User: The target is a VOC domain-containing protein.

Target sequence: MKSLNNLECVTLFVDDLARARAFYESVFDARPIYSDAVCSVIGLGGVMVNLLQETEALQLVQPVVPAASSAGPRMLMTIRVGDVDDACERLRQNGVDLVNGPIDRPWGRRTAAFSDPSGHMWEIAQEIPS

Starting nanobody, numbered sequentially: QVQLVESGGRLVQTGGSLRLSCAASGDIRFFSTMGWFRQAPGKEREFVAAISWLDGSTYYADSVAGRFTISRDNAKNTVALQMNSLKPEDTAIYYCAAKFAIPHLDGYHYWGQGTQVTVSS

This is the structural model for those sequences.
């Protein structure tokens, strides 16, 4: 195994772990596979999403300092769904305001985007036939 | 929620063999390593053996190398410890343990309740 092609974990630095935990458990309908005082980890398909209290993040990335949430988003995570409109209804029922969409994109997908409480951006997307 | 349940501990005579099993339940997709530890009365818990969930590599404490074999059965979500040529000093409670490869976390995150192995003279 010599290639860098096995993404195992995405660590999201969060400013309020309790708030982030509640959001991800409700919105993603995902119970943590691991949780302690500084992190909560969920599984999304074959990837772990590690919600890490940002005060613990410095030891992972030093000497680089993590950007503040005011720097704006630098990532967008896309989840394929079967029906974007149904997913948007579920998001609405969980009190999530969409940043954009639902909308048909010129690249052949229907998408909508939302933000978590820490500023991390997610997109839900479905293929538009033909 | 991961749970680990050991089984197979019992009384055996010196020179005998015993197979321990650990059944894992819950979301085990992301295990990086499972292993066995043991604790004899009045002593600290010590590492026995581990198996990488990713590539199947095995690791053994010097005190058990060549006598114990760790293996996994993915179809049953179990890890086993085959213990041969048992000695009285192998007497201990044997604990199954597992960890995910989570950045910033060290050591094993999940532990079973343990199973008693007693090796008589």
């Amino acid at each position: 195994m010599k290639s860098l092609n096995n993404l195992e974990c995405v660590t999201l630095f969060v400013d309020d772990l309790a708030r982030a935990r509640a959001f991800y458990e409700s919105v993603f309908d995902a119970r943590p596979i691991y949780s302690d005082a500084v992190c909560s980890v969920i599984g999304l398909g074959g990837v772990m999403v590690n919600l890490l209290q940002e005060t613990e993040a410095l030891q992972l990335v030093q000497p680089v300092v993590p950007a503040a949430s005011s720097a704006g988003p630098r990532m967008l995570m896309t989840i394929r769904v079967g029906d974007v409109d149904d997913a948007c209804e579920r998001l609405r029922q969980n009190g999530v305001d969409l940043v954009n969409g639902p909308i048909d994109r010129p690249w052949g997908r229907r998408t909508a985007a939302f933000s978590d409480p820490s500023g991390h951006m997610w997109e839900i997307a479905q293929e538009i036939p033909s | 929620q991961v749970q680990l349940v050991e089984s197979g501990g019992r009384l055996v005579q010196t020179g005998g063999s015993l197979r321990l099993s650990c059944a894992a339940s819950g979301d085990i997709r992301f295990f990086s390593t499972m292993g066995w530890f043991r604790q004899a009365p009045g002593k600290e818990r010590e590492f026995v053996a581990a198996i990488s969930w990713l590539d199947g590599s095995t690791y053994y404490a010097d005190s058990v190398a060549g006598r114990f074999t760790i293996s996994r059965d993915n179809a049953k979500n179990t890890v086993a410890l085959q213990m041969n040529s048992l000695k009285p000093e192998d007497t201990a409670i044997y604990y199954c343990a597992a960890k995910f490869a989570i950045p910033h976390l060290d050591g094993y995150h999940y532990w079973g309740q343990g199973t008693q192995v007693t090796v008589s003279s």

Every structure and binding effect here comes from computation, not experiment.

The first step puts glutamine in place of both Ile102 and Pro103 in the binder's CDR3. Ile102 rests against the target's Tyr34 and Val41, and Pro103 against its Leu60. Is the predicted effect on affinity positive, negative or null?

Advisor: Strongly negative in the prediction, with no reliable complex emerging. Polar amides probably suit this greasy surface poorly, and losing proline may loosen the loop. The starting design remains the incumbent.

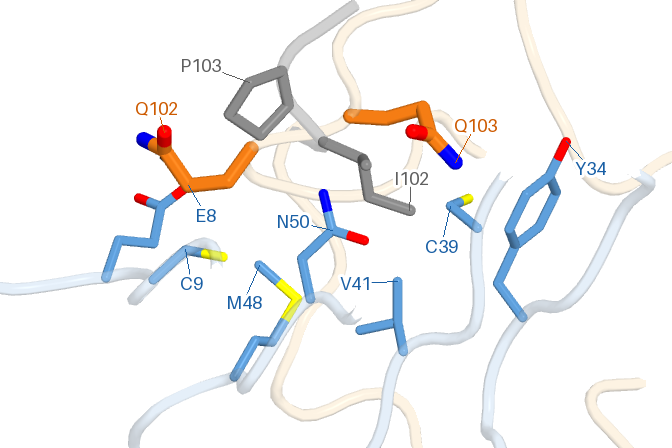
Glutamine in place of Ile102 and Pro103 near target Tyr34 and Val41, with old side chains gray, new ones orange and target residues blue. Dashes in these pictures mark polar contacts in a single prediction; the description keeps to bonds found in a majority of the models.

User: In CDR1, try serine in place of Asp27, which touches target Ile33, and tyrosine in place of Phe30, which lies on target Ile33, Gly43, Gly46, Val47 and Met48. True or false: predicted binding falls below the incumbent's.

Advisor: False; it is predicted to be about the same, so neither is kept. Ser27 still touches Ile33. Tyr30 preserves the ring's packing and adds a hydrogen bond to the target's Gly45 backbone, without evident net gain.

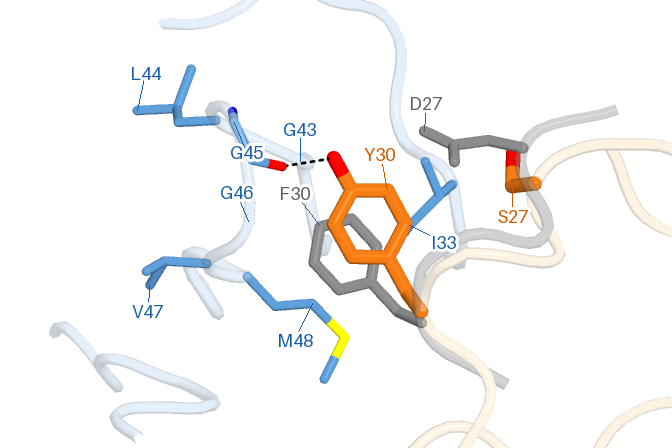
Tyrosine in place of Phe30 and serine in place of Asp27, with target Ile33 and Gly43 through Met48.

User: Consider tryptophan in place of Phe30 and tyrosine in place of CDR3's Phe100, which contacts target Ile33 and Tyr34. Predict the effect on complex formation.

Advisor: It is predicted to be essentially unaffected, and the incumbent stays. Both rings keep their predecessors' partners, though binder Arg29 loses its hydrogen bond to target Gly45. The glycine-rich patch seems roomy enough for a larger ring.

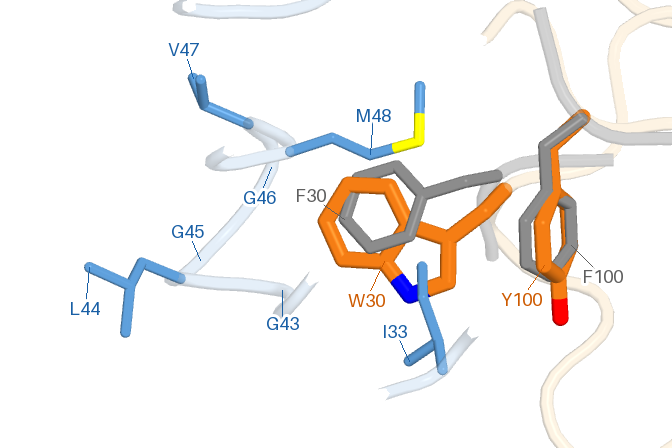
Tryptophan in place of Phe30 and tyrosine in place of Phe100, with target Ile33 and Gly43 through Met48.

User: Take isoleucine in place of Phe30 and tryptophan in place of Phe100, the rings flanking target Ile33. Would one predict weaker binding than the incumbent's?

Advisor: Yes, much weaker binding is predicted, and the binder cannot be placed with confidence. Isoleucine may cover the glycine-rich patch poorly, or tryptophan may crowd position 100.

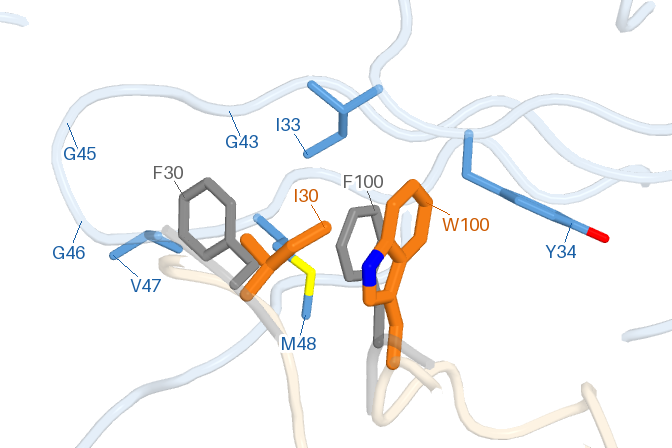
Isoleucine in place of Phe30 and tryptophan in place of Phe100, near target Ile33, Tyr34 and Met48.

User: Next come leucine in place of Pro103, tyrosine in place of His109 and histidine in place of Tyr110. The proline touches target Leu60, the others touch Tyr34, and Tyr110 also hydrogen-bonds to Ile33's backbone. Is this variant predicted to be a stronger binder?

Advisor: No, it is predicted to be far weaker, with no dependable arrangement. Altered CDR3 shape or poorer packing on Tyr34 could be responsible.

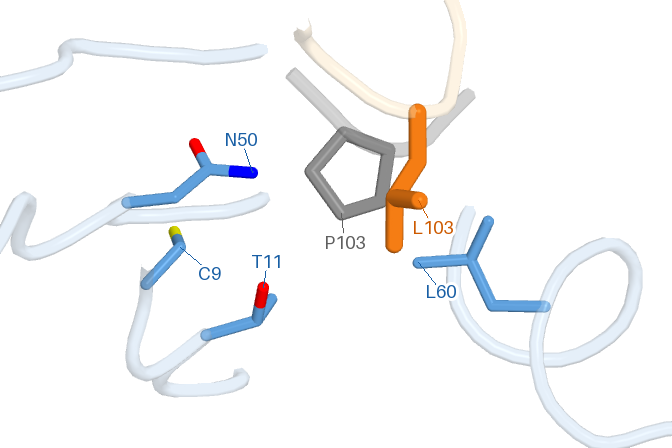
Leucine in place of Pro103, with target Cys9, Thr11, Asn50 and Leu60.

User: Try serine in place of Ile102 and arginine in place of Pro103, at the contacts with target Tyr34, Val41 and Leu60. Which is expected to bind more strongly, variant or incumbent?

Advisor: The incumbent, by a wide predicted margin; the variant finds no convincing fit. As in the first step, polar groups probably substitute poorly for this nonpolar pair.

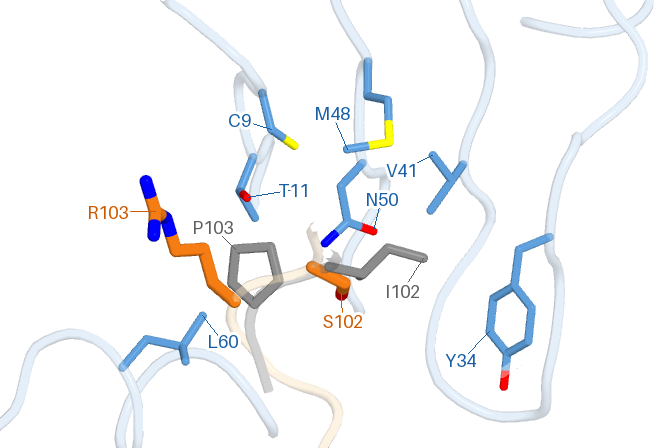
Arginine in place of Pro103 and serine in place of Ile102, near target Tyr34, Val41 and Leu60.

User: Now take tryptophan in place of Phe30, on the glycine-rich patch, and isoleucine in place of CDR3's Ala101, which grazes target Glu8 and Met48. Is the effect positive, negative or null?

Advisor: Sharply negative in the prediction, leaving no trustworthy complex. Trp30 is tolerated in the third step, so suspicion falls on Ile101, which may be too bulky there.

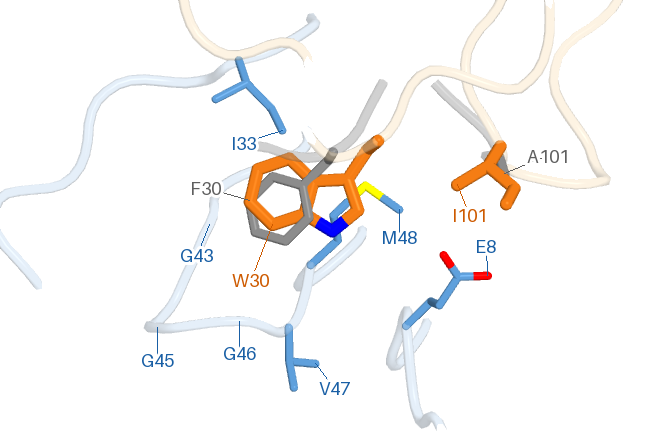
Tryptophan in place of Phe30 and isoleucine in place of Ala101, near target Glu8, Ile33 and Met48.

User: Combine tyrosine in place of Phe30, isoleucine in place of Phe100 and glutamine in place of His109. The phenylalanines share target Ile33, and Phe100 and His109 share Tyr34. True or false: this is expected to bind less well than the incumbent.

Advisor: False; it is predicted to bind better and becomes the incumbent. Tyr30 hydrogen-bonds to Gly45's backbone, Ile100 meets Tyr34 and Met48, and Gln109 stays on Tyr34. Binder Ile102 trades Tyr34 for Cys9 and Asn50, while Asp27's contact and Arg29's hydrogen bond disappear. A smaller residue 100 may let CDR3 settle differently, though no replacement can be credited alone.

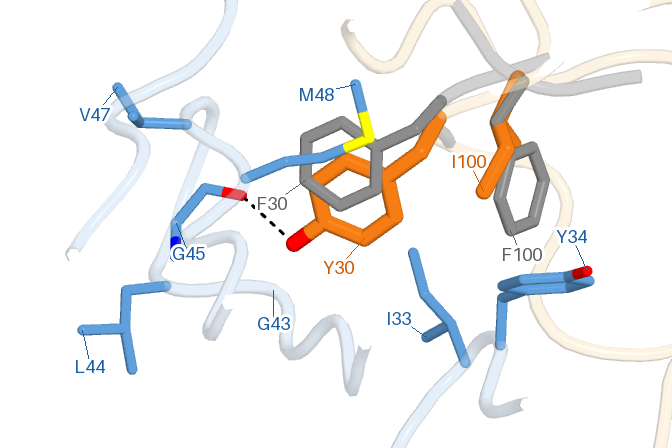
Tyrosine in place of Phe30 and isoleucine in place of Phe100, near target Ile33, Tyr34, Gly45 and Met48.

User: Try glycine in place of Tyr30, glycine in place of Leu54 and leucine in place of Ile102. Tyr30 bonds to target Gly45, CDR2's Leu54 has no stable partner, and Ile102 touches target Cys9, Val41, Met48 and Asn50. What do you predict for complex formation?

Advisor: It is predicted to be heavily disfavoured, with the binder's position unresolved. Removing the ring at 30 is a plausible cause, though the other replacements may contribute.

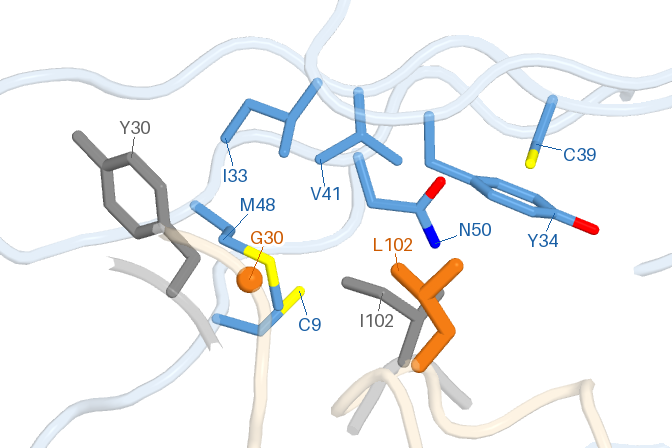
Leucine in place of Ile102 and glycine in place of Tyr30, near target Ile33, Val41, Met48 and Asn50.

User: Consider valine in place of Ile102, on that same target surface, and phenylalanine in place of Tyr110, which hydrogen-bonds to target Ile33's backbone. Is weaker binding predicted?

Advisor: No, better binding is predicted, and both carry forward. Val102 keeps Val41, Met48 and Asn50 but leaves Cys9. Phe110 lacks the hydrogen bond and lies against Ile33 and Tyr34. Better nonpolar fit may outweigh the lost bond.

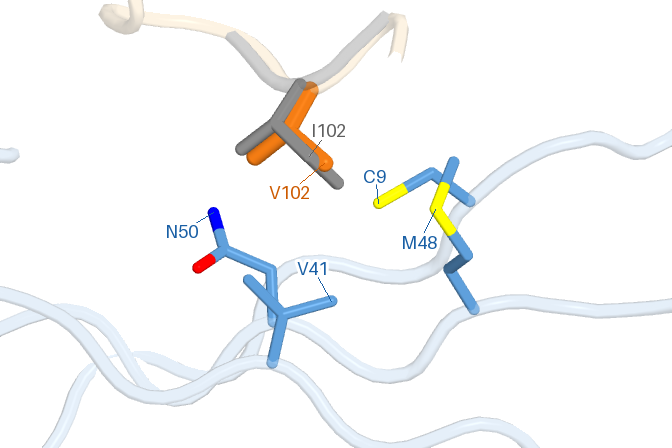
Valine in place of Ile102, with target Cys9, Val41, Met48 and Asn50.

User: Take lysine in place of Tyr30, phenylalanine in place of Ile100 and tryptophan in place of Phe110. Tyr30 covers the glycine-rich patch, Ile100 touches target Tyr34, Val41 and Met48, and Phe110 touches Ile33 and Tyr34. Is this expected to be a stronger binder?

Advisor: No, it is predicted to be much weaker, and no credible complex forms. Flexible, charged lysine probably cannot mimic a flat ring, and the larger residues may crowd each other around Tyr34.

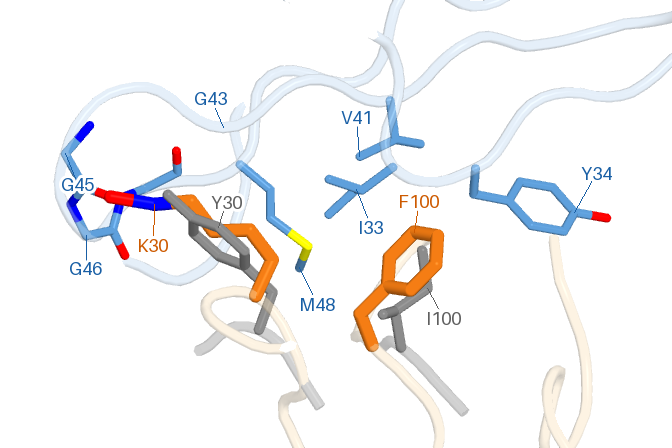
Lysine in place of Tyr30 and phenylalanine in place of Ile100, near target Ile33, Tyr34, Val41 and Met48.

User: Next is tryptophan in place of Tyr30, Gly45's hydrogen-bond partner, with leucine in place of CDR3's His104, which contacts target Cys39 and Leu52. How does it rank against the incumbent?

Advisor: The incumbent is predicted to bind more strongly. Trp30 keeps most of the packing but loses the hydrogen bond. Leu104 retains Leu52 and exchanges Cys39 for Glu56, Gln59 and Leu60. Either loss might explain the decline.

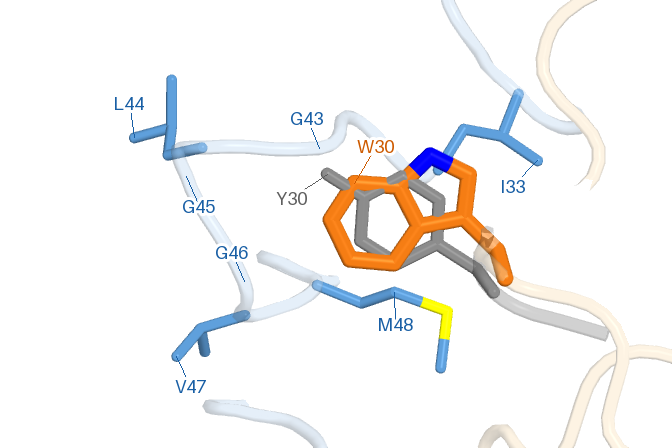
Tryptophan in place of Tyr30, with target Ile33 and Gly43 through Met48.

User: Try asparagine in place of Arg29, lysine in place of Tyr30 and valine in place of Ile100. Arg29 brushes target Gly45, Tyr30 bonds to it, and Ile100 touches Tyr34, Val41 and Met48. Is the effect positive, negative or null?

Advisor: The predicted effect is negative. Asn29 and Lys30 make no lasting contact, and Val100 no longer reaches Met48. Binder Ile28 and Phe31 move onto Ile33, with Phe31 also on Gly43, apparently compensating only partly.

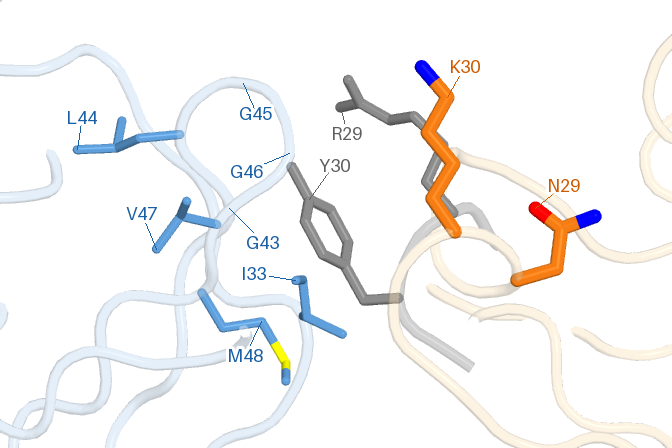
Lysine in place of Tyr30 and asparagine in place of Arg29, with target Ile33 and Gly43 through Met48.

User: Consider isoleucine in place of CDR1's Phe31 and arginine in place of CDR2's Trp53. Neither old residue consistently touches the target. True or false: predicted binding is poorer than the incumbent's.

Advisor: False; predicted binding improves, making this the incumbent. Neither new residue engages the target, so direct contacts do not explain it. Elsewhere, Arg29 regains its hydrogen bond to Gly45, Ile100 picks up Ile33 and Tyr30 leaves Gly46, perhaps through a shift in the loops.

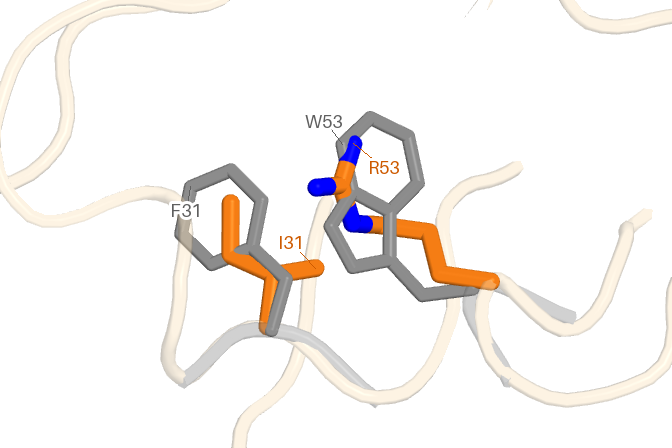
Isoleucine in place of Phe31 and arginine in place of Trp53, with no target residue near enough to draw.

User: Take glutamine in place of Tyr30, which touches target Ile33, Gly43 and Met48 and bonds to Gly45, and phenylalanine in place of His104, beside target Cys39 and Leu52. Predict the effect on complex formation.

Advisor: It is predicted to be strongly disfavoured, with no well-defined fit. Glutamine can hydrogen-bond but lacks the ring's broad face, and phenylalanine may not suit the histidine's site.

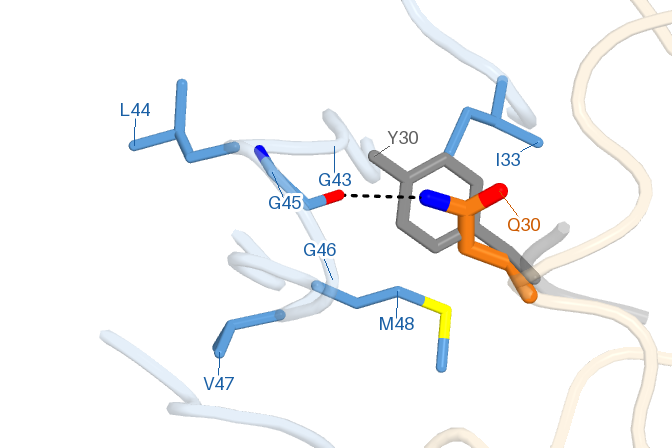
Glutamine in place of Tyr30, with target Ile33 and Gly43 through Met48.

User: Which design is best overall, and what does this target want?

Advisor: The incumbent from step fourteen has a confidently modelled interface and far better predicted binding than the start. It carries Tyr30, Ile31, Arg53, Ile100, Val102, Gln109 and Phe110.

Final sequence: QVQLVESGGRLVQTGGSLRLSCAASGDIRYISTMGWFRQAPGKEREFVAAISRLDGSTYYADSVAGRFTISRDNAKNTVALQMNSLKPEDTAIYYCAAKIAVPHLDGYQFWGQGTQVTVSS

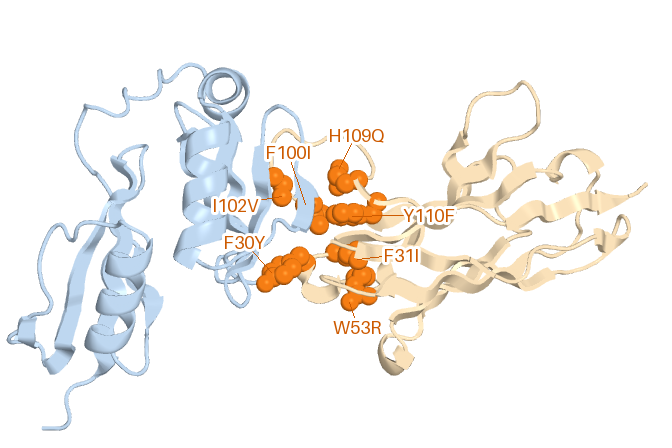
The whole final complex, target pale blue and binder pale orange, with side chains that differ from the start as orange spheres.

The predictions favour covering the target's largely nonpolar strands from CDR1 and CDR3. Binder position 30 wants an aromatic ring over Ile33, Gly43 and Met48, with tyrosine joining Arg29 in bonding to Gly45's backbone. Branched hydrophobic residues, Ile100 and Val102, suit Val41 and Met48, while Leu105, Gln109 and Phe110 gather around Tyr34. Pro103 on Leu60 and His104 on Cys39 and Leu52 appear worth keeping.

The predictions argue against nonaromatic residues at 30, polar ones at 102, replacing Pro103, and added bulk at 101 or tryptophan at 100. Because the replacements always come in groups, each of these preferences is an inference.